# A minibinder for the co-chaperone DjlA N-terminal domain-containing protein of Campylobacterota

Target sequence: MLLMKLSSEEKFAFLQLAQYVAKLDGEYGPKEREVIEEYCTEMGIENVEINMELFDLDTLLSIFKSPKSQKIAILALMVLVHIDDKYGIYEHKVMYKIAQIFKLDETKMHLFSMWGKAGSALYEQALVFTER

Starting binder: GRMSRESFKAFFKFLIDLLYEVLADDDGDDYEELAEALEFIKDTLRFLIDEFKDDEDVRESLERALDIYESLEEEVERLIEQ

Computed backbone of the complex, before any changes:
């Protein structure tokens, strides 16, 4: 993953976004936890549980200032939201709101979502080989 | 010899990263680069499916992944033709 190219501020913002999207339907499952742990390892940061009472999506998204860092974040989130065939109406609404703020068009987001679904299938395969 | 579990994890992450780099740096219509990377990923998955043909759970997971990558390549080829 390209998450290591994010700034320190962006890495912490990304961790908060990842925990937020993993919890959208009220459950933070073991596969999502493992993916977020791998993301933290790649970023070289600790997986600190965020306080959702202080969560502000628009403020966090404003931290990603370059088009490249925005794409890095949204692509990694797309893998996470497709884990375990989870991607539904809540994930779709949030991911497309993020796209709107990052000014990514529908064609790009469709590709990113398809890539996320493909990447999640490979990621689940990697989890099977390392945990079973 | 047999690949270790850590080697498989690293290898699947490498396949994910091939497209990730192109998608994150795509400043426009570089769909030909995506299509080339997708062909490599699909060929790799076909090789792995054959390697694990006797492990039904692994083979089926890899076949599902290949189907999703085939759909992604079809979309990329459609965009090339626009």
């Amino acid at each position: 993953m390209l998450l290591m190219k994010l700034s320190s501020e962006e890495k912490f913002a990304f961790l908060q976004l990842a925990q937020y999207v993993a919890k959208l339907d009220g459950e933070y499952g073991p596969k999502e936890r493992e993916v977020i742990e791998e993301y933290c390892t790649e970023m070289g940061i600790e997986n600190v549980e965020i306080n959702m009472e202080l969560f502000d999506l628009d403020t966090l998204l404003s931290i990603f200032k370059s088009p490249k860092s925005q794409k890095i974040a949204i692509l990694a989130l797309m893998v996470l939201v497709h884990i375990d065939d989870k991607y539904g109406i809540y994930e779709h609404k949030v991911m497309y709101k993020i796209a709107q703020i990052f000014k990514l068009d529908e064609t790009k987001m469709h590709l990113f979502s398809m890539w996320g679904k493909a990447g999640s299938a490979l990621y689940e395969q990697a989890l099977v080989f390392t945990e079973r | 010899g047999r690949m270790s579990r850590e080697s498989f994890k690293a290898f699947f992450k490498f396949l994910i990263d091939l497209l990730y780099e192109v998608l994150a740096d795509d400043d426009g219509d570089d769909y030909e680069e995506l299509a080339e990377a997708l062909e490599f990923i699909k060929d790799t998955l076909r090789f792995l499916i054959d390697e694990f043909k006797d492990d039904e759970d692994v083979r089926e997971s890899l076949e599902r992944a290949l189907d999703i990558y085939e759909s992604l390549e079809e979309e990329v080829e459609r965009l090339i033709e626009q």

All structures and effects described here are computed, and none has been confirmed by experiment.

## Nonpolar contacts of binder helices 1 and 3

I68L, in binder helix 3, is predicted to be beneficial. Leucine rests against the target's K117 and A118, just as isoleucine does, while binder A65 gains contact with target L122 and binder L72 with target L111. Leucine branches farther from the backbone and suits helices better, which may help this helix settle. The variant becomes the parent sequence.

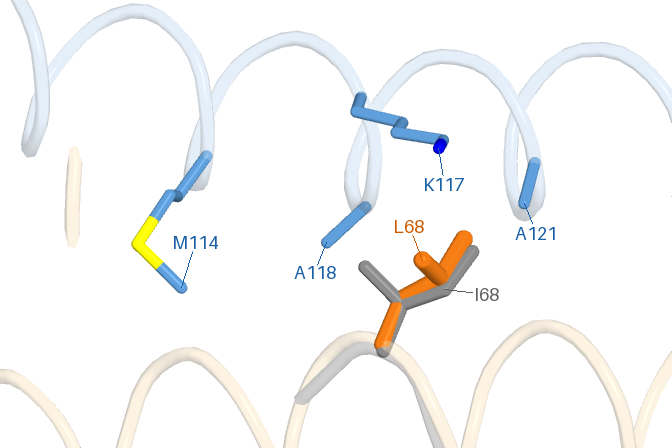
I68L near target K117 and A118, with the old side chain gray, the new one orange and target residues blue. The close-ups each come from a single predicted structure, whose polar contacts are dashed; the text follows the consensus of the predictions, so the two can differ.

F12W+D55E+L79S comes out far behind in the prediction and is dropped. In helix 1, tryptophan leaves the phenylalanine's site on target Q125, A126 and F129 for L122 and Y123, hydrogen bonding to the backbone of G119. Binder I16 loses those same L122 and Y123 contacts, suggesting crowding. The loop mutation D55E also gives up a salt bridge to target R132, and S79 lets go of target T107, so no single cause stands out.

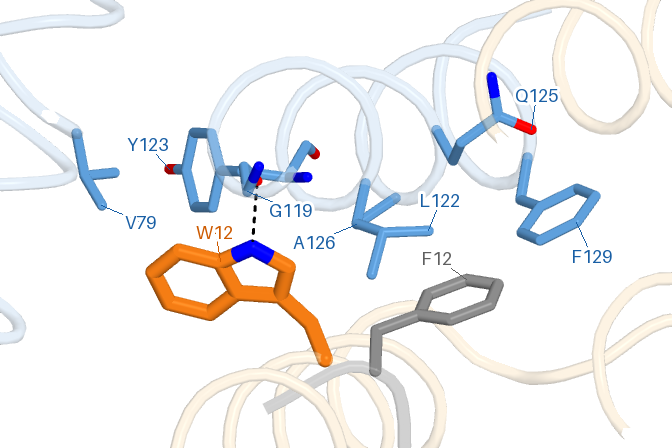
F12W among target G119, L122, Y123, Q125, A126 and F129.

L72V is much less likely to bind, by the model. This helix 3 leucine spans the target's L111, M114 and W115, whereas valine reaches only M114. The shorter side chain probably leaves this hydrophobic patch poorly covered, and the parent sequence keeps leucine.

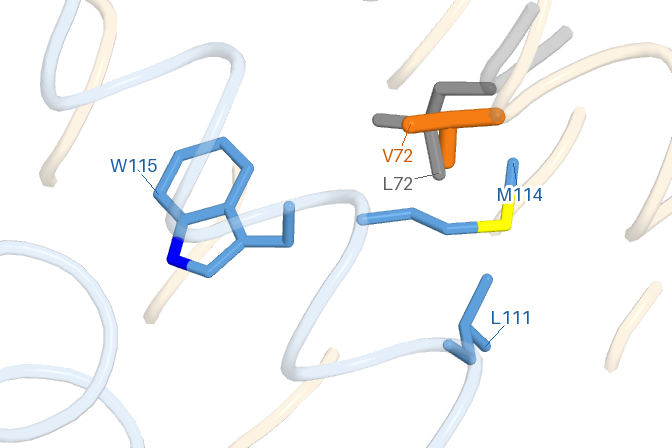
L72V beside target L111, M114 and W115.

F12L+L19V+V58I comes out ahead in the prediction and is the new parent sequence. In helix 1, L12 retains target Q125 and A126 but not F129, and V19 still meets target W115. In helix 3, position 58 shifts from target F129 to Q125. All three remain hydrophobic, so a better fit of shapes is plausible, though the gain cannot be assigned to any one mutation.

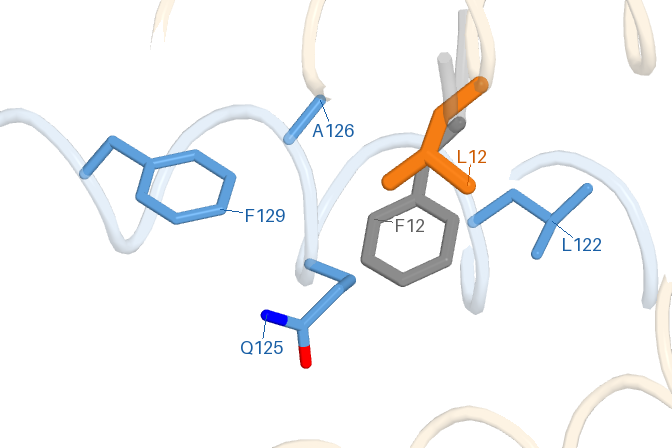
F12L with target L122, Q125, A126 and F129.

L62A is predicted to be damaging and is not kept. The helix 3 leucine only grazes target L122, and alanine only grazes target Q125. Binder I58, however, loses its contact with Q125, so L62 may matter by supporting its neighbours.

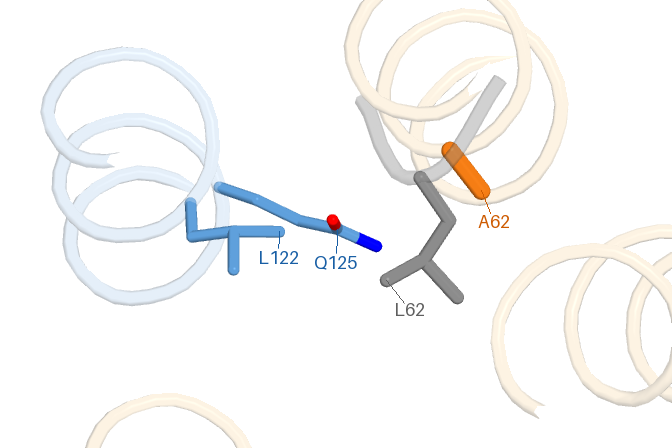
L62A near target L122 and Q125.

## Polar positions and the region around the target's N-terminus

R5K is predicted to be neutral, leaving the parent sequence unchanged. The helix 1 arginine lies against target F129 and R132 and hydrogen bonds to their backbones, while lysine keeps only the side contact with F129. Those bonds at the target's C-terminus appear to add little.

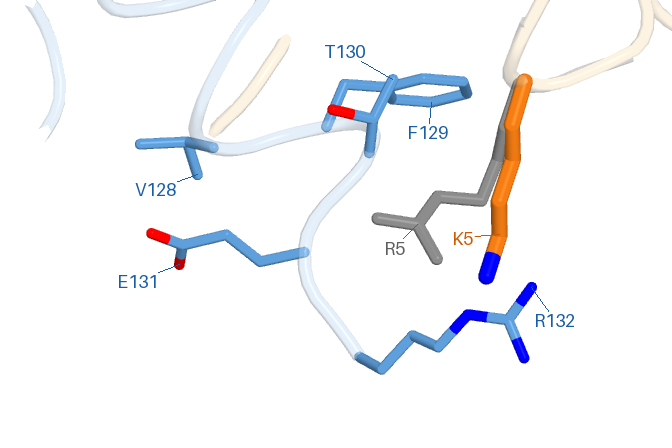
R5K beside target F129, T130 and R132.

R59K also makes no difference in the prediction and is set aside. Neither side chain at this helix 3 position has a lasting contact with the target, and the charge is conserved.

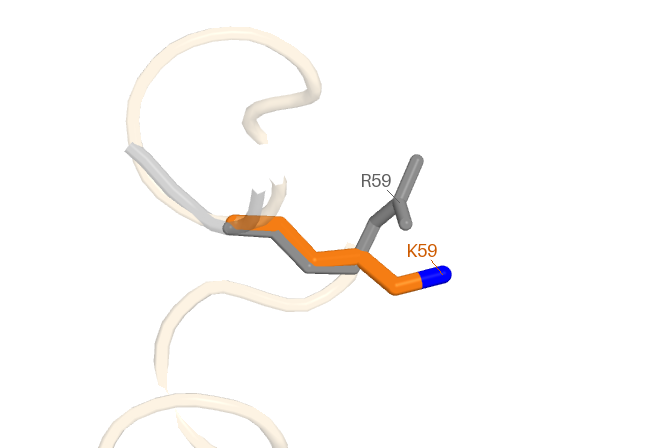
R59K, with no target residue close enough to be drawn.

Y20M+A65M+S71M is predicted to be strongly deleterious and is discarded. In helix 1, methionine keeps the tyrosine's contacts with target M1, L2, I72, L75 and W115, but cannot hydrogen bond to the I72 backbone. In helix 3, M65 extends beyond target L122 to A121 and Q125, while position 71 still just brushes target M114. Binder I58 loses Q125, which hints that the bulk at 65 disturbs the fit.

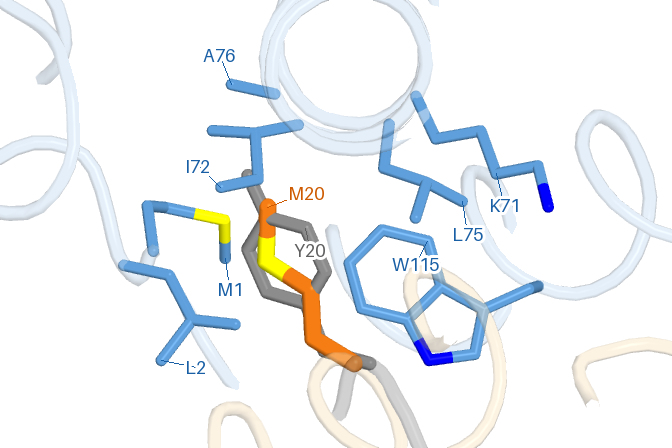
Y20M among target M1, L2, I72, L75 and W115.

Y20G is predicted to be tolerated, with no gain to carry forward. Glycine gives up the ring's broad contacts and its hydrogen bond, leaving only faint contact with target L2, L75 and W115. Binder I16 picks up target M1 and a hydrogen bond to W115, which may compensate. The result suggests that the preceding variant suffers from its helix 3 mutations more than from losing tyrosine.

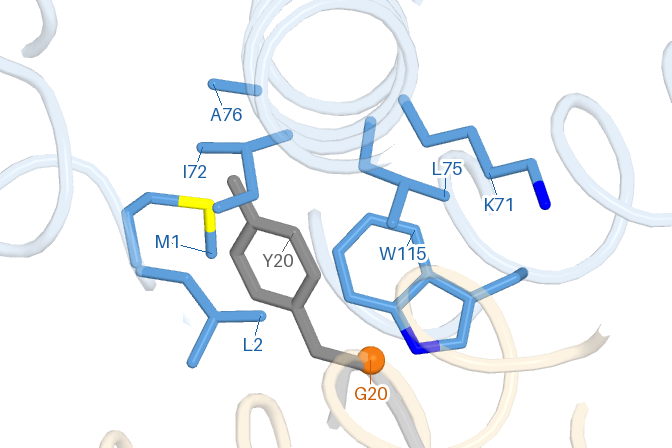
Y20G with target M1, L2, I72, L75 and W115.

S61N comes out level in the prediction, and serine stays. Both side chains hydrogen bond from helix 3 to target Q125, so either small polar residue seems adequate.

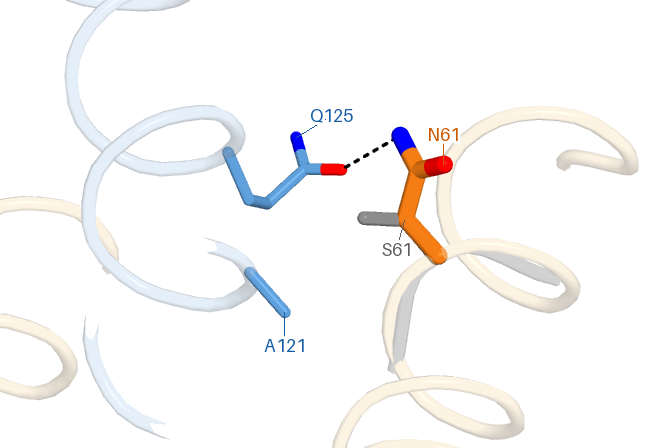
S61N near target A121 and Q125.

## Around the target's W115 and along its last helix

R5Q+Y69N+L72F is far less likely to bind, by the model, and is not adopted. Q5 trades the arginine's hold on target F129 and R132 for contact with T130. In helix 3, N69 replaces a ring lying on target A118 and L122 with a hydrogen bond to the A118 backbone. F72 reaches target L111, M114 and W115, where leucine in the current parent sequence meets only W115. The lost nonpolar cover at 69 is a plausible cause, although it is not isolated here.

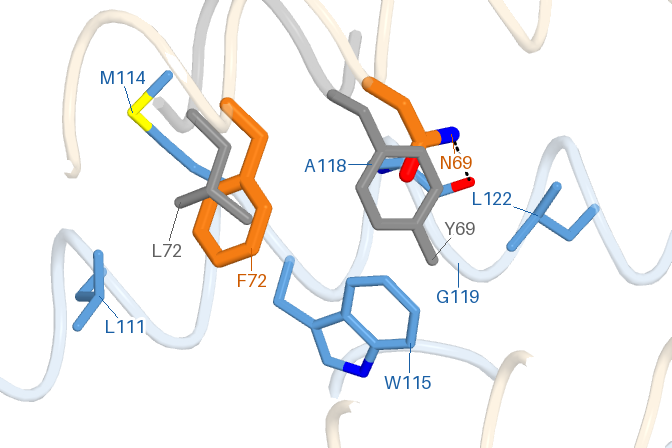
L72F and Y69N with target L111, M114, W115, A118 and L122.

V19Y+G28Y+L68V falls far behind in the prediction and is dropped. The model cannot place this binder reliably, so its contacts offer no explanation. In the parent sequence, V19 meets target W115, L68 meets target K117 and A118, and G28 sits in a loop without steady target contact. Tyrosine may be too large at 19, or valine too short at 68.

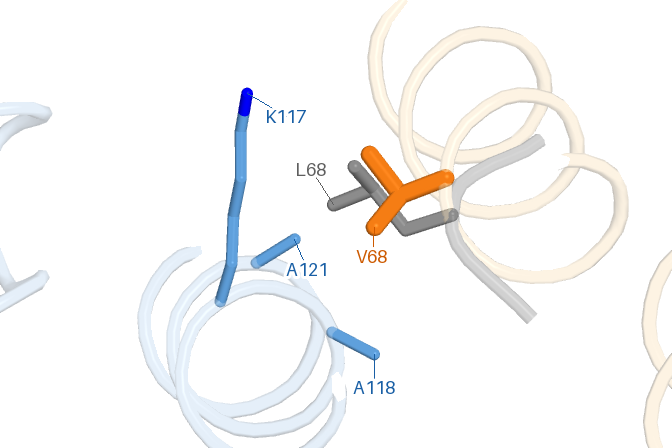
L68V near target K117, A118 and A121.

K13F+Y20M+L72V is predicted to be neutral and does not replace the parent sequence. In helix 1, F13 gives up salt bridges to target E38 and E42 but lies against E38, Y123 and A126. M20 again keeps the tyrosine's nonpolar contacts, and V72 meets target M114 instead of W115. Since L72V alone is very costly in the earlier parent sequence, its effect seems to depend on context. The ring at 13 may offset it, or the intervening mutations may lessen the need for leucine.

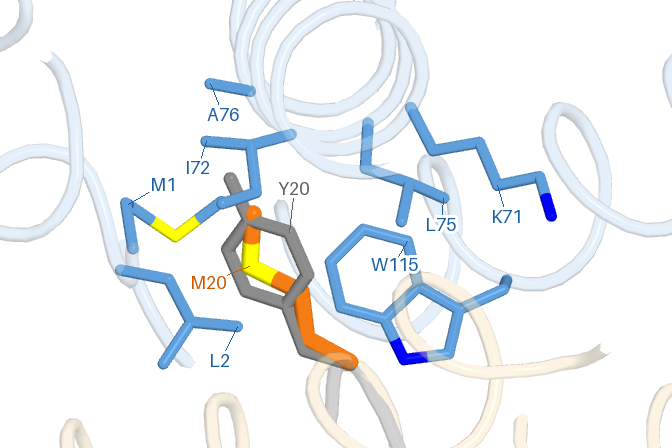
Y20M beside target M1, L2, I72, L75 and W115.

V19A+G28S+L62K is predicted to be highly damaging and is discarded. A19 still touches target W115, and S28 makes no steady target contact. K62 reaches target Q125 and F129, while binder L12 loses Q125 and A126. A charge among these nonpolar side chains could disrupt their packing, consistent with the predicted cost of L62A, but the other mutations may contribute.

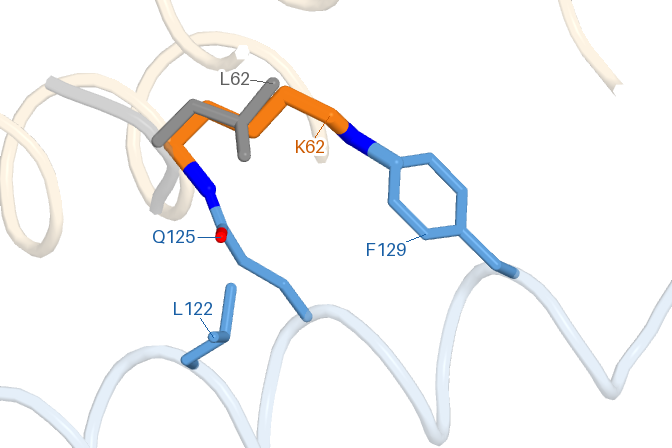
L62K with target L122, Q125 and F129.

L23A+Y31A+L45V is much less likely to bind, by the model, and is not kept. No reliable complex emerges, so only the old contacts can be read. L23 in helix 1 fills a hydrophobic patch formed by target L75, F112 and W115. In helix 2, Y31 skims target T107 and L111, and L45 skims target L122. Shrinking all three could weaken both the interface and the binder's own core.

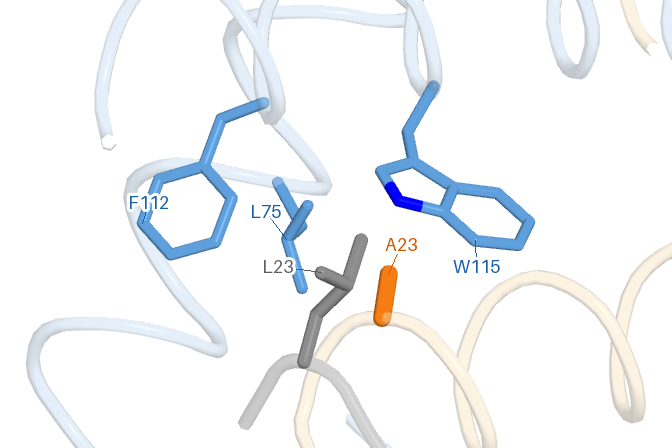
L23A facing target L75, F112 and W115.

F8Q+K13E+S71A is predicted to be tolerated, and the parent sequence stands. In helix 1, Q8 keeps the contact with target F129, while E13 loses the salt bridges to target E38 and E42 and puts a like charge near E38. A71 remains marginal to target M114. Binder L12 and F52 gain contact with F129, perhaps compensating. As with K13F, the salt bridges at 13 appear dispensable.

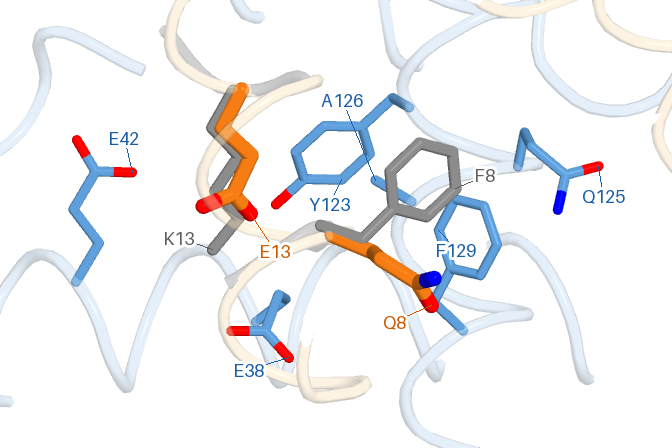
K13E and F8Q with target E38, E42, Y123 and F129.

Y69D is predicted to be severely deleterious and is not retained. The tyrosine covers target A118 and L122, whereas aspartate makes no lasting target contact. A short, charged side chain seems ill suited to this nonpolar surface, which strengthens the suspicion about Y69N.

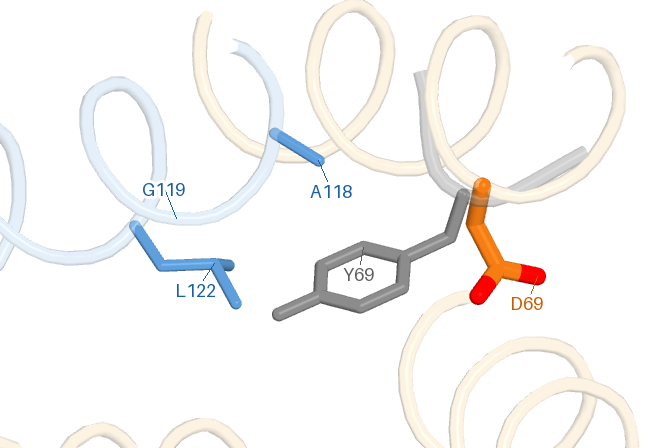
Y69D near target A118, G119 and L122.

## The whole interface

The best design carries F12L+L19V+V58I+I68L. It comes out far ahead of the starting binder in the prediction, with a confidently modelled interface.

Final binder: GRMSRESFKAFLKFLIDLVYEVLADDDGDDYEELAEALEFIKDTLRFLIDEFKDDEDIRESLERALDLYESLEEEVERLIEQ

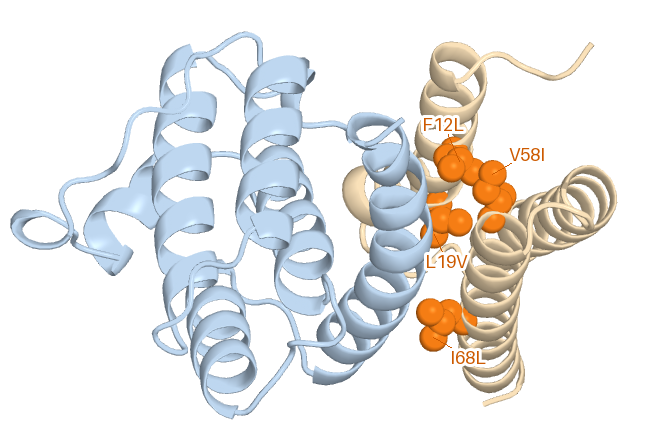
The final complex, with the target pale blue, the binder pale orange and side chains that differ from the start as orange spheres.

The predictions favor hydrophobic coverage of the target's last helix, from L111 through W115, A118 and L122 to F129, by binder helices 1 and 3. Single mutations support leucine at binder positions 68 and 62, and tyrosine at 69 over a short, charged residue. Leucine is also the safer choice at 72, although valine is tolerated in one combination. L12, V19 and I58 are favored as a set, while the case for a small residue at 65 and leucine at 23 rests on combined mutations. Binder I16 lies on target W115, L122 and Y123 but is untested.

The predictions are more permissive at binder positions 5, 13, 20, 59 and 61, even where the parent sequence forms salt bridges or hydrogen bonds. They argue against shortening or charging the side chains at 62 and 69 and, less certainly, against adding bulk at 12, 19 or 65.